Client: The target is a DUF1059 domain-containing protein from unclassified Candidatus Rokubacteria.

Target sequence: MADRRRARASLRSCTTRDAARRRGKEDVMGKVEMEKILRCAEVSGSACAFVARGKTLDEILQQAGKHATEVHKLQVTPELVEAVKKAVKEA

Starting antibody Fv, numbered sequentially along each chain: VH: QVQLVQSGAEVKKPGASVKVSCKASGYTFTKYNMNWVRQAPGQGLEWMGEIKHIIKSTYYDEKFQGRVTMTRDTSISTAYMELSRLRSDDTAVYYCARGGSYKRLEEMYWGQGTTVTVSS VL: DIQMTQSPSFLSASVGDRVTITCRASQSVEAVLAWYQQKPEKAPKRLIYKASSLQSGVPSRFSGSGSGTEFTLTISSLQPEDFATYYCQQSNGSPYTFGQGTKLEIK

Structure prediction before any mutation:
Amino acid sequence: MADRRRARASLRSCTTRDAARRRGKEDVMGKVEMEKILRCAEVSGSACAFVARGKTLDEILQQAGKHATEVHKLQVTPELVEAVKKAVKEA
Amino acid sequence: QVQLVQSGAEVKKPGASVKVSCKASGYTFTKYNMNWVRQAPGQGLEWMGEIKHIIKSTYYDEKFQGRVTMTRDTSISTAYMELSRLRSDDTAVYYCARGGSYKRLEEMYWGQGTTVTVSS
Amino acid sequence: DIQMTQSPSFLSASVGDRVTITCRASQSVEAVLAWYQQKPEKAPKRLIYKASSLQSGVPSRFSGSGSGTEFTLTISSLQPEDFATYYCQQSNGSPYTFGQGTKLEIK
């Protein structure tokens, strides 16, 4: 009984990273979306500590674009957008 | 072993240009940004600009906008800094410097410096 | 642009002294701050990165602290080879500005 609910792979808490690896199982409480993150340093190649967080790619792109222009004095270019998309990770 | 070896000293007249090279070895050249820093005699360090490899963008400090160009030739792992319309207050030692990356923040390497003297 | 102001600009001290150099940023640079040592006719040498991380090969008498807008470099027991000029640099945002420097001389 409890095993069926545990076998439904849950993404409902701060431990959802491990549950996401077992995808294909249904969540007892419904599906919890994994948080997306982007580290500025992975895109800029610099020591910048900024991290964008959000549920959707659009949320990440908005934060990254604002940060890039205000902090790094960059223009938002296709190369920047593609680099951000490639570096976004599920947390 | 990471090395940054810069071109030799230059003596220039006001109004000329100088192009300093920085040849890199011991690492994957295209995975790291390159910075340029200068220091006038008896003065402090002055950051000039940076090429960011991943996003293929360059930023120059406003003091040098319109006079500086920073480029790379990846086939020979060499970075360049060109400063035009030289004036006497451009007399300085010019350094290239490679910082770390996200996974390697502890890395920092400097070239030996290139003295550029601008005099009449 | 983020201004970095060091204090003092000049410091005279004796071997064995504890010295502290302060760096203040005009706006937060988080912890993205480095400390450099420079001796005459030499390229700068980084001592500290990320405000408090000691560079490999740098003696443990050097330490860094701070975040946001206020940072310190401390030398717990000054040695003869420590007489040099010290610079802080932020690289949290472009341009990556240096402090004006602190010249440390033997008394």

Consultant: All structures and binding effects here are computed predictions, not measurements.

Client: Summarise the binding consequence of the first step, heavy-chain tyrosine 102 to glutamine.

Consultant: Reduced binding is predicted. Tyr102 hydrogen-bonds to target Arg39 and rests against Arg39, Ala41 and Glu42. With glutamine the antibody has no reliable placement, suggesting that the ring's broad surface matters.

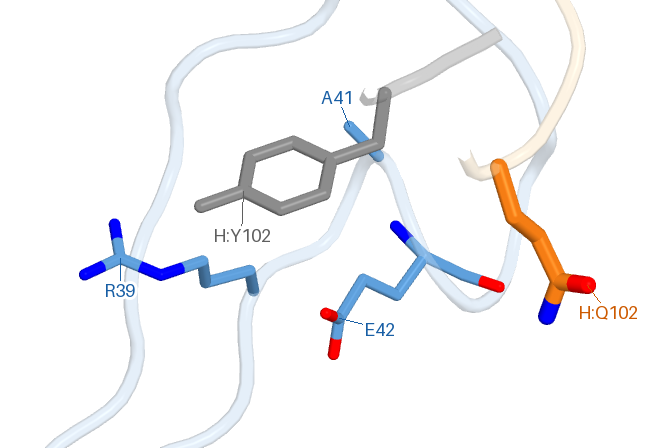
Heavy-chain tyrosine 102 (gray) to glutamine (orange), overlaid on the earlier pose beside target Arg39, Ala41 and Glu42 (blue). Here and below, any dashes link polar atoms that lie close in one sampled model; the text goes by what most predictions agree on, which may be fewer bonds.

Client: Report the expected outcome of heavy-chain tyrosine 59 to arginine, with light-chain glycine 93 to tyrosine and serine 94 to methionine.

Consultant: Likely greatly impaired, with uncertain docking. Tyr59 originally leans on target Lys73, where arginine might be repelled, and Ser94 hydrogen-bonds along target Val71 to Lys73. No replacement can be singled out.

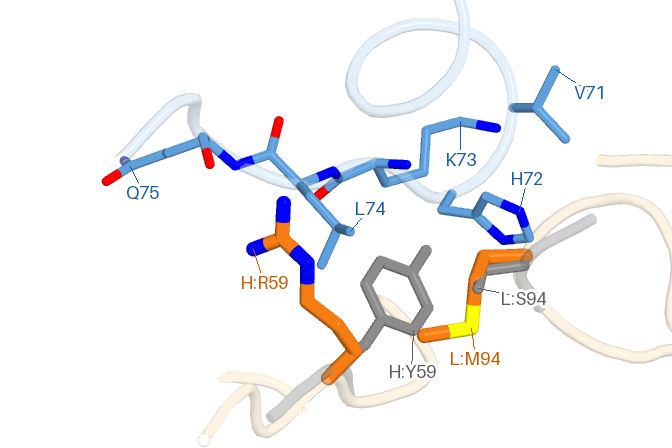
Light-chain serine 94 to methionine and heavy-chain tyrosine 59 to arginine, overlaid near target Val71 to Gln75.

Client: Verdict on heavy-chain lysine 52 to tyrosine, serine 101 to glycine and leucine 105 to proline?

Consultant: Beneficial in the prediction, making this the running best. Tyr52 keeps lysine's contact with target Ser44 and adds Leu74, a plausible partner for a ring. Gly101 only grazes the target and Pro105 loses target Ala47, while the light chain gains target Ala49. The credit belongs to the set.

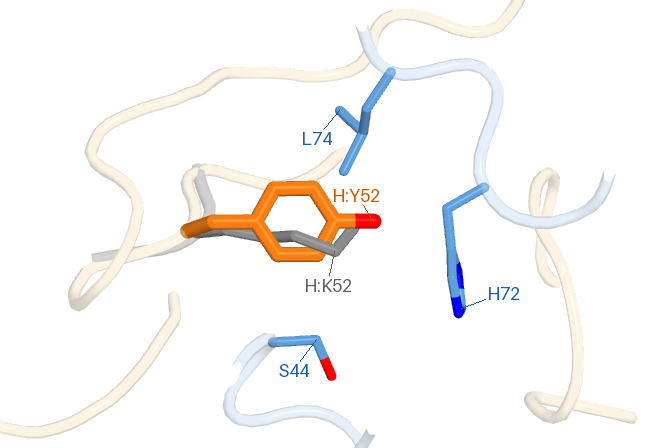
Heavy-chain lysine 52 to tyrosine, with target Ser44, His72 and Leu74.

Client: What follows from heavy-chain isoleucine 55 to histidine and glycine 101 to tyrosine, plus light-chain tyrosine 96 to arginine?

Consultant: Sharply reduced predicted binding, and no dependable pose. Ile55 sits against target Val43 and Leu80, a greasy patch that may disfavor histidine, though either other replacement could contribute.

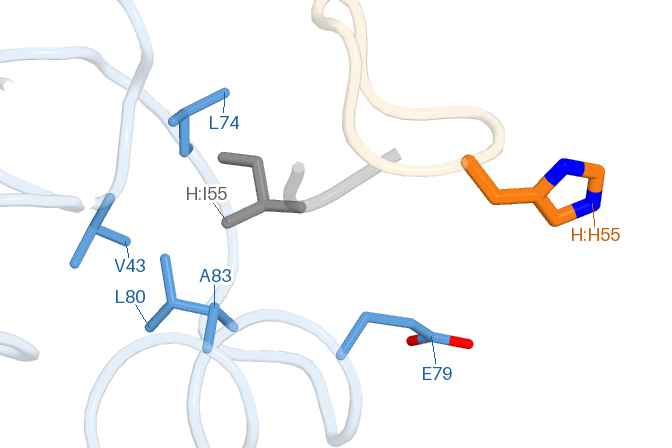
Heavy-chain isoleucine 55 to histidine, overlaid near target Val43, Leu74 and Leu80.

Client: What is expected of light-chain asparagine 92 to tyrosine, glycine 93 to alanine and serine 94 to phenylalanine?

Consultant: Likely severely impaired. In the running best, this loop hydrogen-bonds to target Ala49, Val71 and Lys73. The variant cannot be placed reliably, perhaps because bulk prevents that close approach.

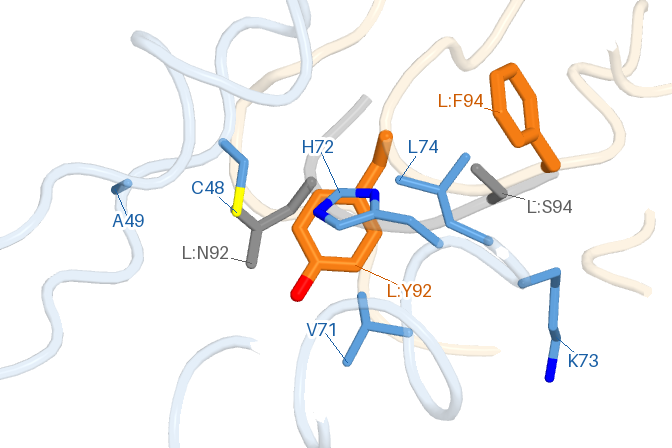
Light-chain serine 94 to phenylalanine and asparagine 92 to tyrosine, with target Ala49 and Val71 to Leu74.

Client: Verdict on light-chain valine 32 to isoleucine, glycine 93 to aspartate and tyrosine 96 to phenylalanine?

Consultant: Strongly detrimental, as modelled. Val32 lies against target Ala47 and Ala49, while the other two only skim the target. With the new pose uncertain, the cause is unresolved.

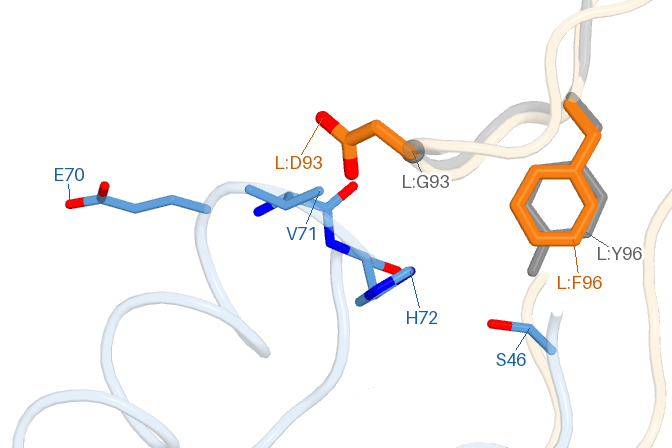
Light-chain glycine 93 to aspartate and tyrosine 96 to phenylalanine, overlaid near target Ser46, Val71 and His72.

Client: Summarise the effect of heavy-chain histidine 53 to leucine and glycine 99 to proline.

Consultant: Enhanced binding is predicted, and both carry forward. Neither new residue steadily touches the target, so the effect may come through loop shape. Heavy-chain Tyr52 gains a hydrogen bond to target His72 and light-chain Ser94 settles against target Lys73, although heavy-chain Asn33 loses bonds to the target's Ser44 and Gly45 backbone.

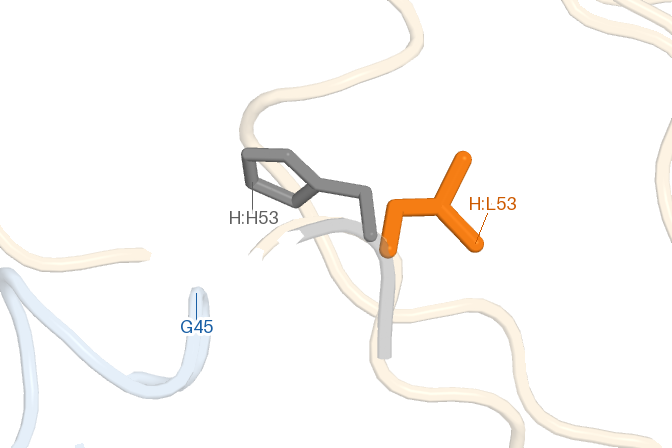
Heavy-chain histidine 53 to leucine, with target Gly45.

Client: Report the outlook for heavy-chain isoleucine 54 to arginine and glycine 100 to isoleucine.

Consultant: Likely much worse than the running best. Ile100 forms a backbone hydrogen bond with target Ala47, and heavy-chain Lys103 gains a salt bridge to target Glu42. However, heavy-chain positions 54 and 55 lose their packing against target Val43, which may outweigh those gains.

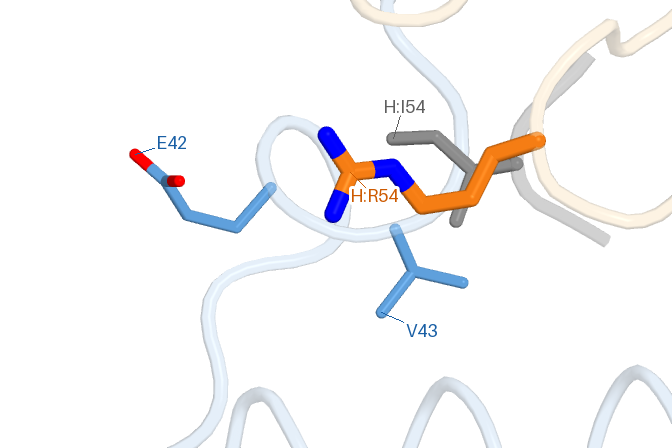
Heavy-chain isoleucine 54 to arginine, overlaid in the new pose by target Glu42 and Val43.

Client: Verdict on light-chain serine 94 to tyrosine alone?

Consultant: Predicted to be highly detrimental. Ser94 nestles against target His72 and Lys73 and hydrogen-bonds to the Val71 and His72 backbone. Tyrosine yields no trustworthy pose, probably being too large for that fit.

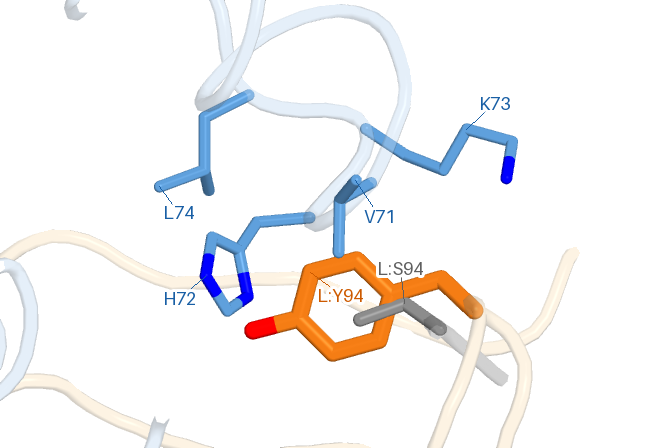
Light-chain serine 94 to tyrosine, overlaid near target Val71 to Leu74.

Client: What is the consequence of heavy-chain isoleucine 54 to histidine?

Consultant: Greatly reduced computed binding, with no settled placement. Ile54 meets target Val43, which presumably suits a branched hydrocarbon better than a polar ring.

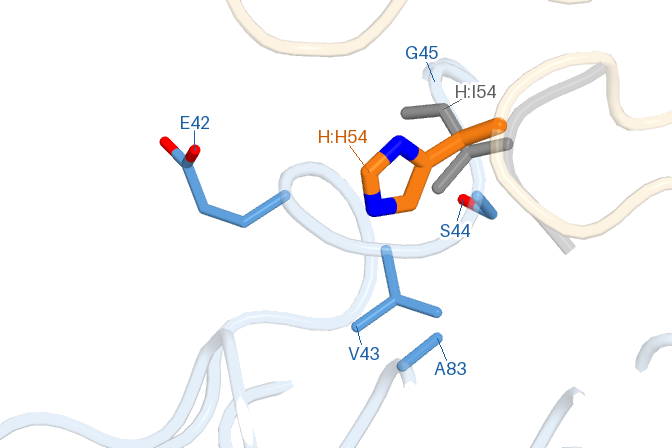
Heavy-chain isoleucine 54 to histidine, with target Glu42 to Gly45.

Client: Report the expected outcome of light-chain tyrosine 96 to valine.

Consultant: Likely improved, and it joins the running best. Tyrosine only brushes target His72, and valine only brushes target Met1. The pose shifts, but these contacts do not explain the gain.

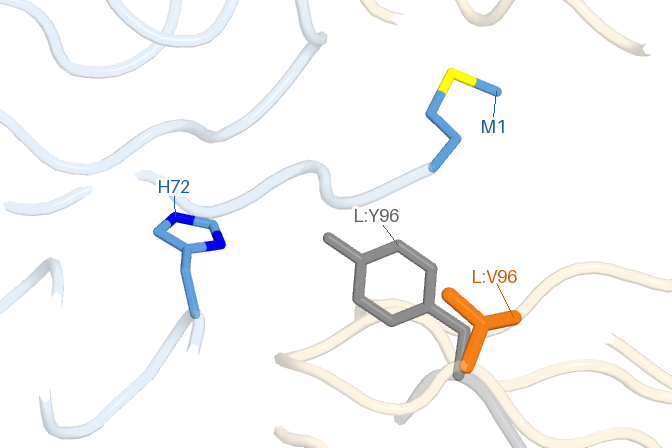
Light-chain tyrosine 96 to valine, with target Met1 and His72.

Client: Verdict on heavy-chain tyrosine 52 to tryptophan?

Consultant: Very detrimental in the model. Tryptophan contacts target Val43, Ser44, His72 and Leu74 but loses tyrosine's hydrogen bond to His72. The antibody shifts, and heavy-chain Tyr102 leaves target Glu42. Broader packing apparently cannot replace the more specific fit.

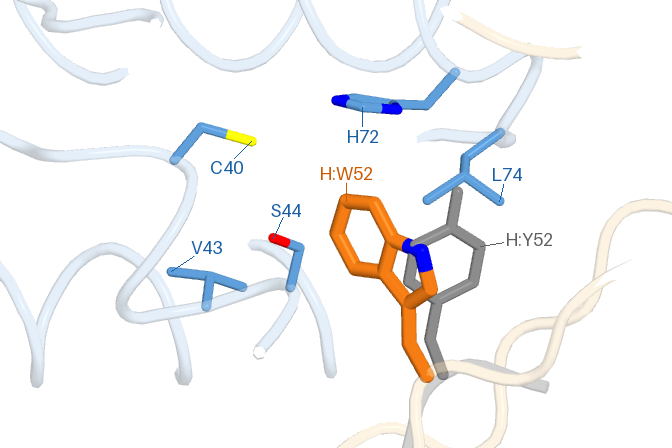
Heavy-chain tyrosine 52 to tryptophan, with target Val43, Ser44, His72 and Leu74.

Client: Summarise the effect of light-chain asparagine 92 to aspartate.

Consultant: Predicted binding is essentially unaltered, so asparagine stays. The pose moves and light-chain Ser94 loses packing against target Lys73, but both side chains at 92 only graze the target, which may make the charge tolerable.

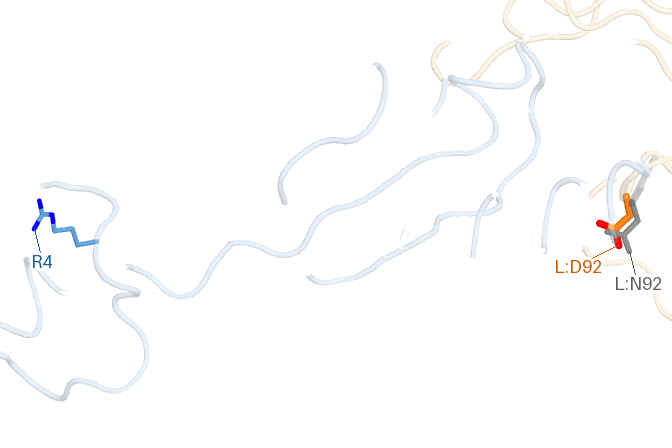
Light-chain asparagine 92 to aspartate, with target Arg4.

Client: What is expected of heavy-chain glycine 100 to tyrosine and glycine 101 to leucine, with light-chain lysine 50 to glycine?

Consultant: Likely heavily impaired. The larger residues press against target Gly45 to Ala47, while heavy-chain Tyr102 trades target Arg39 and Ala41 for Ala49. Added bulk may displace that anchor. Position 50 makes no stable contact either way.

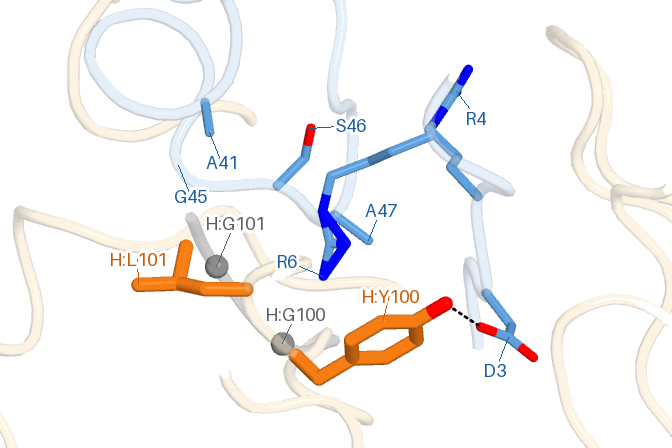
Heavy-chain glycine 100 to tyrosine and glycine 101 to leucine, overlaid in the new pose by target Gly45 to Ala47.

Client: Verdict on heavy-chain proline 105 to leucine and light-chain glycine 93 to glutamate?

Consultant: About neutral by prediction, so neither is kept. Leucine touches target Ala47, as proline now does. Glu93 gains a salt bridge to target Lys73, possibly offset as the pose shifts and light-chain Ser94 loses its bond to target His72.

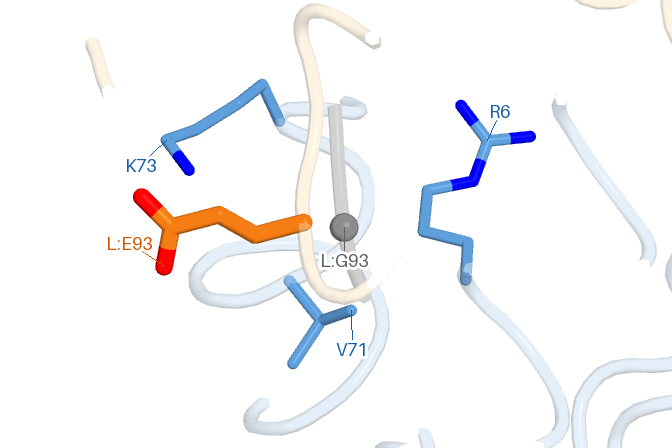
Light-chain glycine 93 to glutamate, overlaid in the new pose by target Val71 and Lys73.

Client: Summarise the effect of heavy-chain tyrosine 59 to alanine, with light-chain lysine 50 to serine and serine 94 to lysine.

Consultant: Much weaker binding is expected. Ala59 hardly reaches target Lys73, Lys94 lacks serine's hydrogen bonds, and heavy-chain Tyr102 loses its bond to target Arg39 as the antibody moves. Any of these could matter.

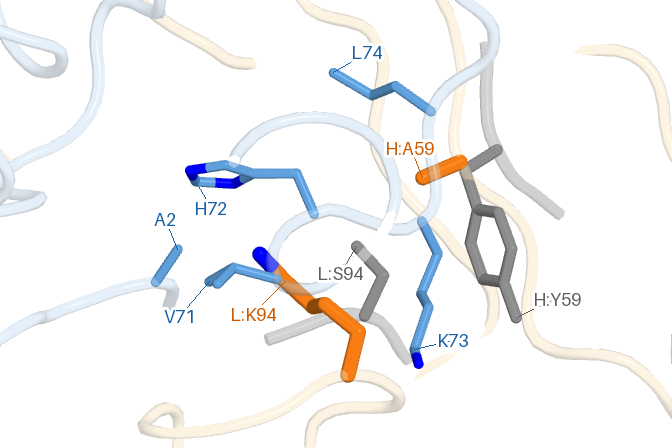
Light-chain serine 94 to lysine and heavy-chain tyrosine 59 to alanine, with target Val71 to Leu74.

Client: Report the outlook for light-chain glutamate 30 to tyrosine.

Consultant: Likely comparable to the running best, which stands. The pose shifts, but neither residue holds a lasting target contact.

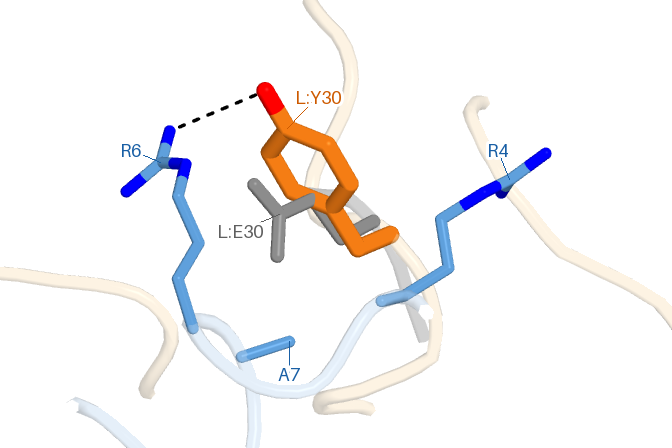
Light-chain glutamate 30 to tyrosine, with target Arg4, Arg6 and Ala7.

Client: Verdict on heavy-chain serine 57 to aspartate and light-chain glutamate 30 to methionine?

Consultant: Predicted to be strongly detrimental. Met30 reaches target Ala49, but the pose changes and light-chain Ser94 loses its hold on target Lys73. Asp57 also puts a charge beside hydrophobic target Leu74, which may add a cost.

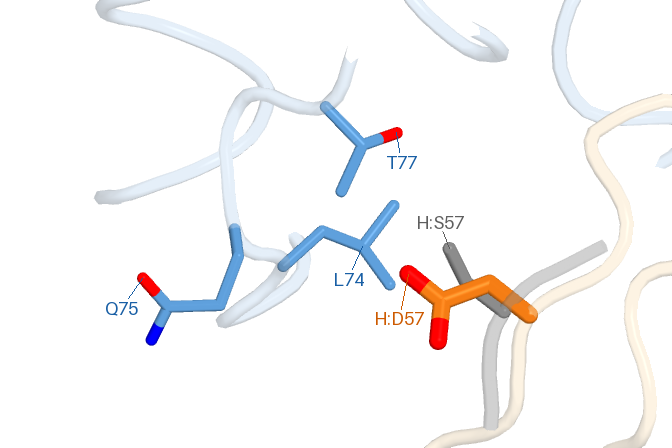
Heavy-chain serine 57 to aspartate, with target Leu74, Gln75 and Thr77.

Client: Which design is best overall?

Consultant: The one combining heavy-chain Tyr52, Leu53, Pro99, Gly101 and Pro105 with light-chain Val96. It is predicted to bind far better than the start, through a confidently modelled interface.

Final sequence: VH: QVQLVQSGAEVKKPGASVKVSCKASGYTFTKYNMNWVRQAPGQGLEWMGEIYLIIKSTYYDEKFQGRVTMTRDTSISTAYMELSRLRSDDTAVYYCARPGGYKRPEEMYWGQGTTVTVSS VL: DIQMTQSPSFLSASVGDRVTITCRASQSVEAVLAWYQQKPEKAPKRLIYKASSLQSGVPSRFSGSGSGTEFTLTISSLQPEDFATYYCQQSNGSPVTFGQGTKLEIK

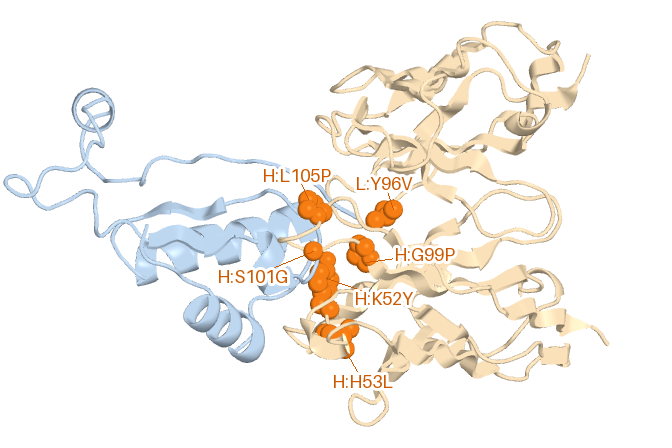
The final complex, with the target pale blue, the antibody pale orange and changed side chains as orange spheres.

Client: What does this target want from a binder?

Consultant: The predictions favor heavy-chain tyrosines that both pack and hydrogen-bond: Tyr102 at target Arg39, and Tyr52 among target Ser44, His72 and Leu74. They favor aliphatic residues at heavy-chain 54 and 55 against the target's Val43 and Leu80 patch, and a small, hydrogen-bonding serine at light-chain 94 along target Val71 to Lys73. Valine is preferred to tyrosine at light-chain 96. Keeping heavy-chain Tyr59, Gly100 and Gly101 also looks sensible, though that rests on combined replacements.

They disfavor polar residues facing target Val43, bulk at light-chain 94, tryptophan at heavy-chain 52, and new contacts that come at the expense of these anchors.